# Fitting a minibinder to a HEAT repeat surface

A protein surface that mixes aromatic rings with charged groups poses a chemical problem: a binder must cover the greasy patches without stranding charges away from water or pressing like charges together. The target here, a HEAT repeat domain-containing protein from Cyclobacteriaceae, offered such a surface to a 75-residue helical minibinder.

Target sequence: MDNNLINKLEKFYDLNDHEKQETLISILNLANDNPKKFINAIQNEKFNRLNNLPIIYEALSKDLDNWADFFITEIERLFETAKQSNTPYSILNHLQEFTFIDPNKFKHRDRIVEILATQLDNENSTFRFCALDLLPDFVKDDDMLTINKMKKLLKDENWRIRYWTYLNLKDIGVLDEQNDKLSWTDRLRSKFLNNLKFQ

Starting binder: MREELIRYFGGASREESEEFADAYLDALERLRRSDLSPDERRRLERRILEAVVFAPRPREAAAVIADYVERHVRR

Folding the sequences together gives this model.
Amino acid sequence: MDNNLINKLEKFYDLNDHEKQETLISILNLANDNPKKFINAIQNEKFNRLNNLPIIYEALSKDLDNWADFFITEIERLFETAKQSNTPYSILNHLQEFTFIDPNKFKHRDRIVEILATQLDNENSTFRFCALDLLPDFVKDDDMLTINKMKKLLKDENWRIRYWTYLNLKDIGVLDEQNDKLSWTDRLRSKFLNNLKFQ
Amino acid sequence: MREELIRYFGGASREESEEFADAYLDALERLRRSDLSPDERRRLERRILEAVVFAPRPREAAAVIADYVERHVRR
Repeated sequence: MDNNLINKLEKFYDLNDHEKQETLISILNLANDNPKKFINAIQNEKFNRLNNLPIIYEALSKDLDNWADFFITEIERLFETAKQSNTPYSILNHLQEFTFIDPNKFKHRDRIVEILATQLDNENSTFRFCALDLLPDFVKDDDMLTINKMKKLLKDENWRIRYWTYLNLKDIGVLDEQNDKLSWTDRLRSKFLNNLKFQ
Repeated sequence: MREELIRYFGGASREESEEFADAYLDALERLRRSDLSPDERRRLERRILEAVVFAPRPREAAAVIADYVERHVRR
């Protein structure tokens, strides 16, 4: 039963665009046919969940009316799993797969912002990084409380967080360029990364 | 660029840092030769850059970069 799905997932990125769309629709149809069974199946280690998460998240994001609650459960699961991991980045890098979600159609948008914002002061820098990187996709322009929490990371102890915070705040247009500048040493450290961005 | 990539993480072994540098440069070359659309290429380049910024160690960055390329760029 699950072996056919596993084989399709393993070969997904070798498919042409039409075959990829057919596969995403097939996954969504399987999920809608028996949601509880589907969720149990994708939580099984046999599915190699982390390698398949982008495909599953893309498929389910096509039907937010039915699957919004899944994404809340999933983001909480990712953070909880990362707390128990020696390599939390290998888990939390999957937060970027939530960018498949259209925030304007997602009834739990404010809840994701709340979950991510609580991680902005986590003692582990990986948690702060990954939460900060997703927040711009969901935070609303008038959510000054959350934006001000993000701005506190401009003074983070980790230079990479200061750099990435600066870029994300600039991208969403909330940066006060007189008061929210990177230090001279941070500009030097980040010079190489800026060159990568322009390639 | 290769030497700058090797120095980026600091404190790691030369071998691990070279592995990262080579993974990043291989990813760039595969993207350049790929038939991805301009939009798909930009999205994947952003994800690779995020791995460079977010990963705490060079082997973690290399592993995530390699995974992105294998999943998204035809062999």

Every structure and binding outcome below was predicted, with no affinity measured in a laboratory. Each trial made several swaps in the incumbent, the best binder so far, so no swap was tested alone.

## The loops and the end of helix 3

Trial 1 made A55E/P56Y/V64N, and computed binding went down sharply. The original residues, in the loop after helix 3 and in helix 4, all lay against the target's Y89. The variant could not be placed reliably, perhaps because polar or bulky replacements disrupted the nonpolar cover over that ring.

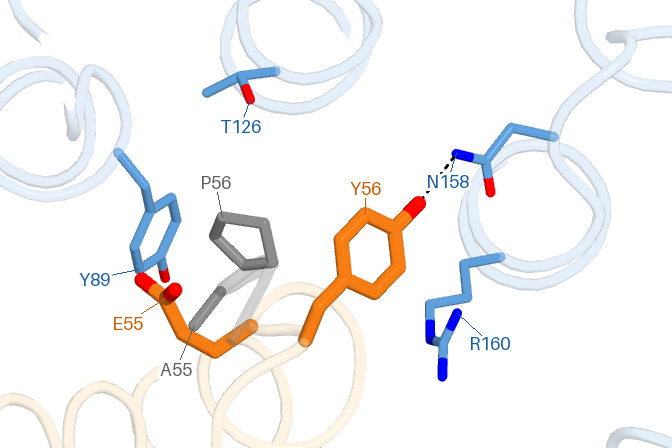
P56Y and A55E near target Y89 and R160, with old side chains gray, new ones orange and target residues blue. These views use one predicted model apiece and draw its polar contacts as dashes; the discussion ignores those that don't recur across predictions.

With F54Y/P56Y/E60S, trial 2 sent computed binding far down. Binder F54, at the end of helix 3, had nestled among target Y89, F129, D133 and W164, while E60 met target T87. No dependable complex emerged to show whether the added hydroxyl, the lost proline or the shortened E60 mattered.

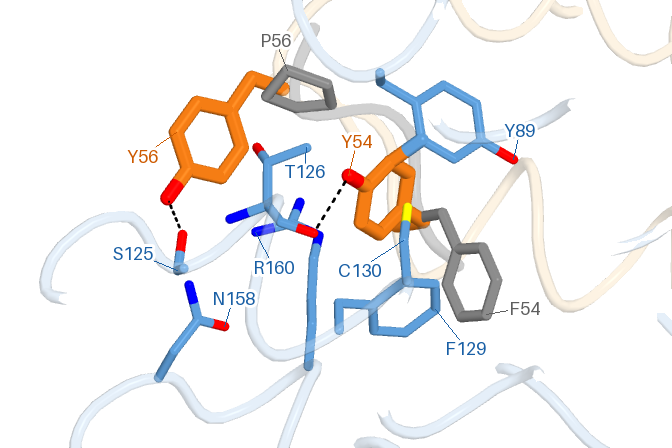
F54Y and P56Y beside target Y89, F129 and R160.

Computed binding also went down steeply for F9Q/H72K in trial 3. Binder F9, in the first loop, had rested on target R160, whereas H72 had no lasting partner. Arginine pairs well with aromatic rings, so losing one was a plausible cause, though the variant's position was uncertain.

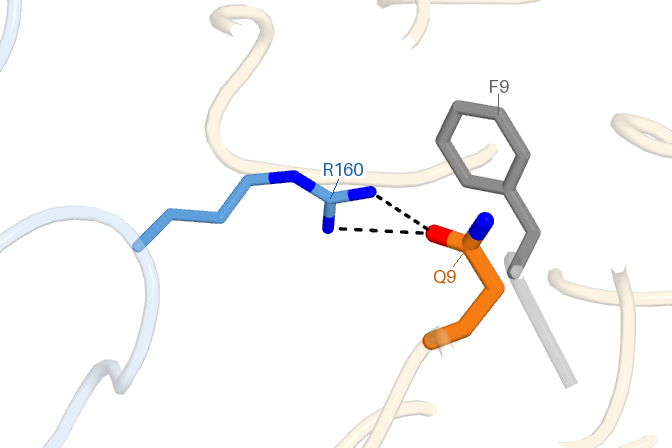
F9Q beside target R160.

Trial 4, F54R/H72Q, took computed binding down by a wide margin and left the binding mode unresolved. Arginine might have paired with target D133, but it also brought a charge into largely aromatic surroundings. The starting design remained the incumbent.

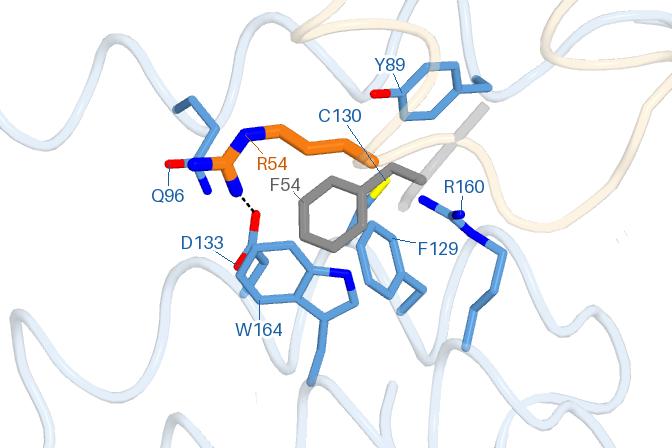
F54R among target Y89, F129, D133 and W164.

## Where the helices met charges and rings

In trial 5, E50A/Y68R, computed binding went up. Binder E50, in helix 3, had sat close to the target's equally negative D133; alanine removed that pairing and kept the contact with target W164. In helix 4, R68 hydrogen-bonded to the backbone of target N93, which tyrosine had only grazed. Either change could have helped, and both were carried forward.

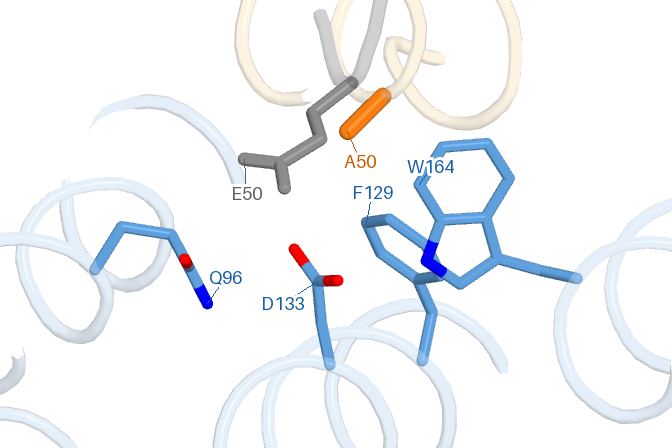
E50A near target D133, F129 and W164.

Trial 6 tried E4I/E45M/F54Q/R68H, and computed binding went down. Binder F54 had by now settled against target F129, R160 and I161. Glutamine kept F129, reached Y89 and hydrogen-bonded to D133, but left R160 and I161. H68 lost the bond to target N93 and M45 left target F198, while I4 still met target F192. The new polar contact apparently did not repay the losses.

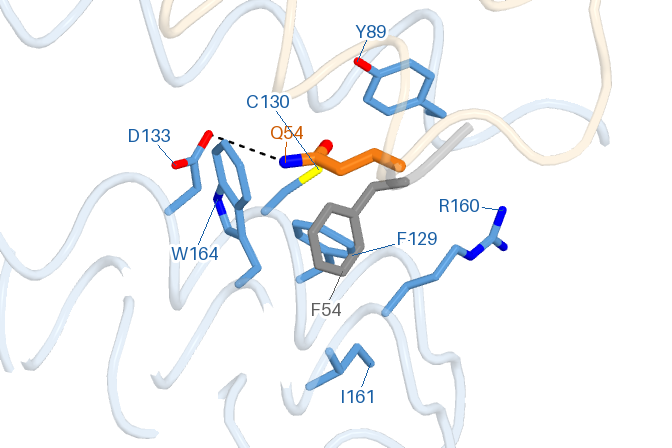
F54Q among target Y89, F129, D133, R160 and I161.

Y8W/V64A/E70R moved computed binding up in trial 7. In helix 1, tryptophan gave up tyrosine's hydrogen bond to target R160 but spread across W159, R160, F192 and L193, a patch suited to a broad ring. R70 settled against target Y13, which glutamate had only brushed, while A64 drew back from target Y89 and N93. This variant became the incumbent.

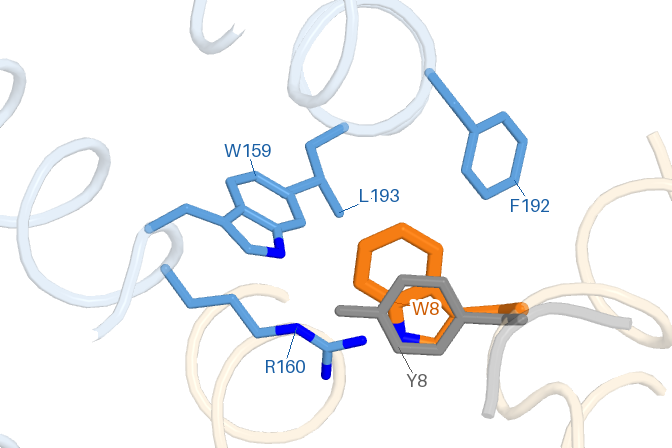
Y8W against target W159, R160, F192 and L193.

Computed binding went down with trial 8, W8L/L49K/R68Y/R70E. Of tryptophan's target partners, leucine retained only L193. K49, in helix 3, hydrogen-bonded to that residue's backbone but abandoned target L196. Y68 kept a bond to target N93 while losing Q96, and E70 let go of target Y13. Thinner nonpolar coverage was a likely cost.

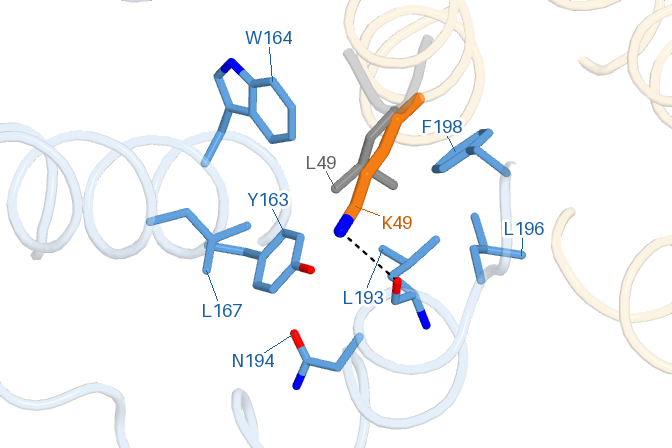
L49K near target W164, L193 and L196.

## Helix 3 along the aromatic patch

Trial 9 introduced F54L/A55E, and computed binding went down heavily, with no trustworthy placement. Leucine preserved the hydrophobicity of binder F54 but not its flat shape against target F129, R160, I161 and W164. Glutamate, as in trial 1, put a charge where alanine had met target Y89.

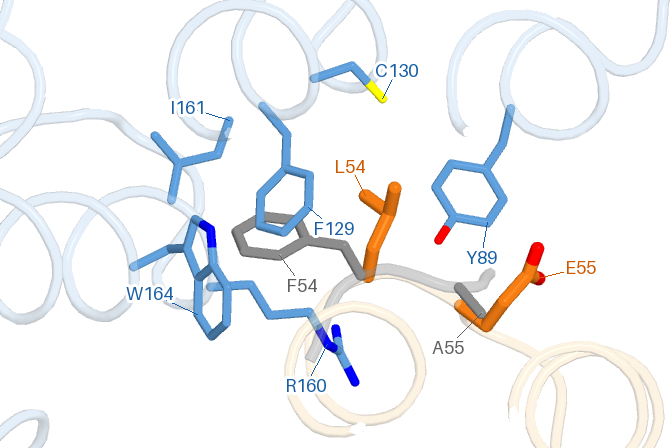
F54L and A55E near target Y89, F129 and W164.

For V52I/A55W/R70F in trial 10, computed binding went a long way down. I52 stayed at the fringe of the interface, W55 still met target Y89, and F70 lost target Y13. Binder W8 and F54 both slipped off target R160, suggesting that the added bulk had shifted the fit.

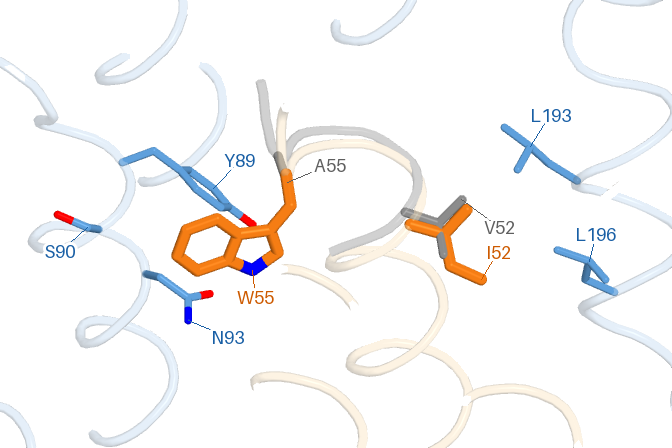
V52I and A55W near target Y89, L193 and L196.

Trial 11, R46F/F54V/R70I, drove computed binding sharply down and yielded no credible complex. Binder R46 had lain along target W164 and formed a salt bridge with D171, something phenylalanine cannot do. The other swaps removed the ring beside target F129 and the arginine against target Y13.

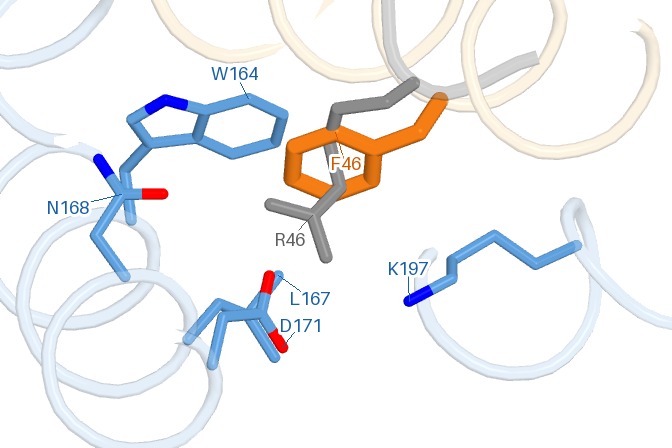
R46F, laid onto the earlier design's pose, near target W164 and D171.

R46K/A51P/F54A/D67E followed in trial 12, and computed binding went up. K46 kept the contacts with target W164 and D171 and added a hydrogen bond to N168. A54 touched target Y89 and F129, and binder V53 gained target F129 and Y163, perhaps using room the ring had vacated. P51 remained marginal, while E67 reached target P54 despite nearing the like-charged E97. All four swaps entered the incumbent, so phenylalanine at binder position 54 was dispensable in this combination.

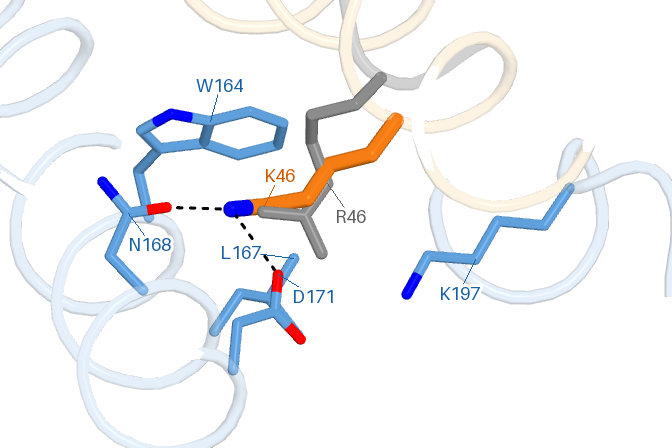
R46K beside target W164, N168 and D171.

## The hydrophobic center and its rim

Computed binding went far down in trial 13, L5V/V53K, and the variant's placement was unreliable. Binder V53 had been enclosed by target F129, R160, Y163, W164 and L193, probably a poor home for a long, positive side chain. Valine also shortened binder L5, which had spanned target F192 and L196.

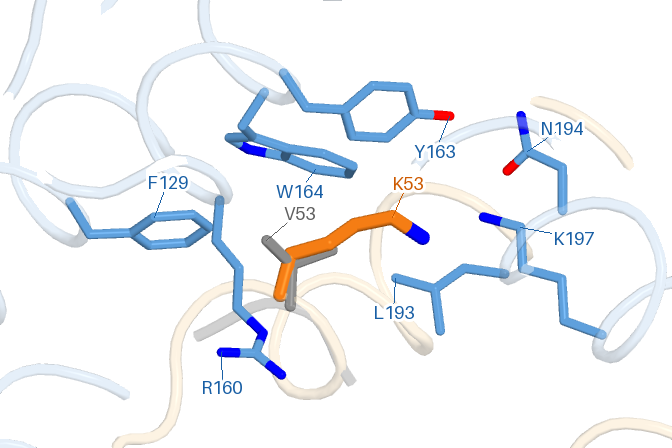
V53K among target F129, R160, Y163, W164 and L193.

Trial 14 made E4V/L49E, and computed binding went down. V4 lost target F192. E49 hydrogen-bonded to target Y163 and stayed on W164, but left L196 and K197. Together with trial 8, this suggested that a charge of either sign was a poor substitute for leucine here.

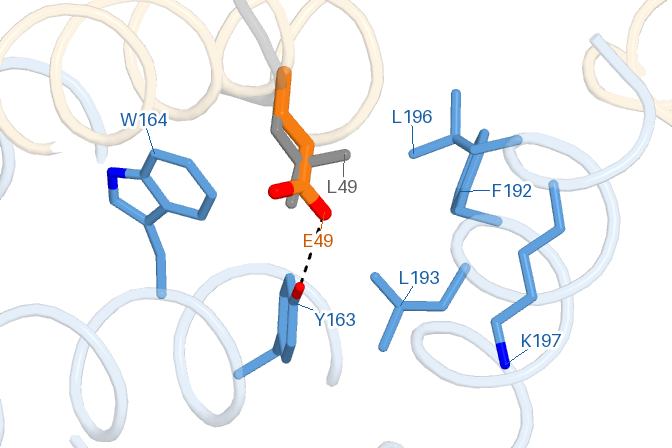
L49E near target Y163, W164, L196 and K197.

With L28R/E45Y/A54V, computed binding went down in trial 15. R28, in helix 2, merely skimmed the target, and Y45 gained target F198. V54 kept target F129 but lost Y89, which binder A64 picked up. These modest exchanges did not clearly explain the decline.

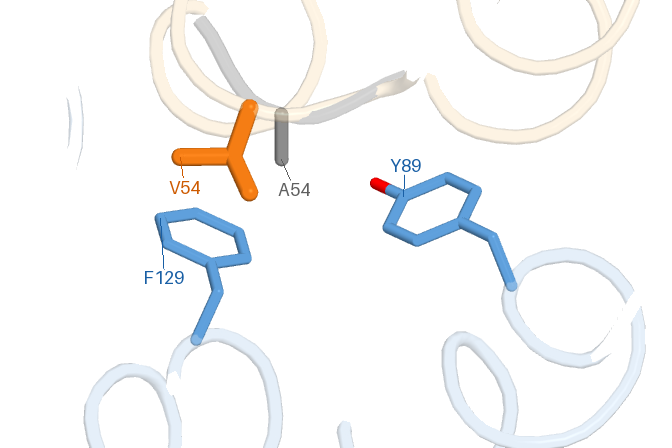
A54V beside target Y89 and F129.

## The whole interface

The trial 12 design finished best, carrying Y8W/R46K/E50A/A51P/F54A/V64A/D67E/Y68R/E70R. Its computed binding was far above that of the start, and its interface was predicted with confidence.

Final binder: MREELIRWFGGASREESEEFADAYLDALERLRRSDLSPDERRRLEKRILAPVVAAPRPREAAAAIAERVRRHVRR

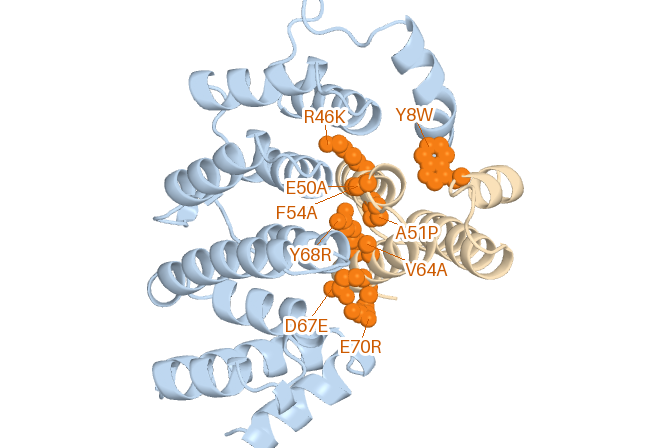
The final complex, with the target pale blue, the binder pale orange and side chains that differ from the start as orange spheres.

The predictions favored a nonpolar center. Binder V53 and L49 covered the target around Y163, W164, L193 and L196, with small alanines at 50 and 54 against target F129. Binder A55 and P56 lay on target Y89, while a broad ring at 8 and leucine at 5 covered the patch around target F192.

Around that center, the models preferred long, positive side chains: binder K46 by target D171, R47 by target D137, R68 by target N93 and R70 on target Y13. They argued against an acid at binder position 50, charges at 49, 53 or 55, bulky rings at 55 or 56, and losing the ring at 9. Since swaps always came in groups, these were inferred preferences for predicted binding.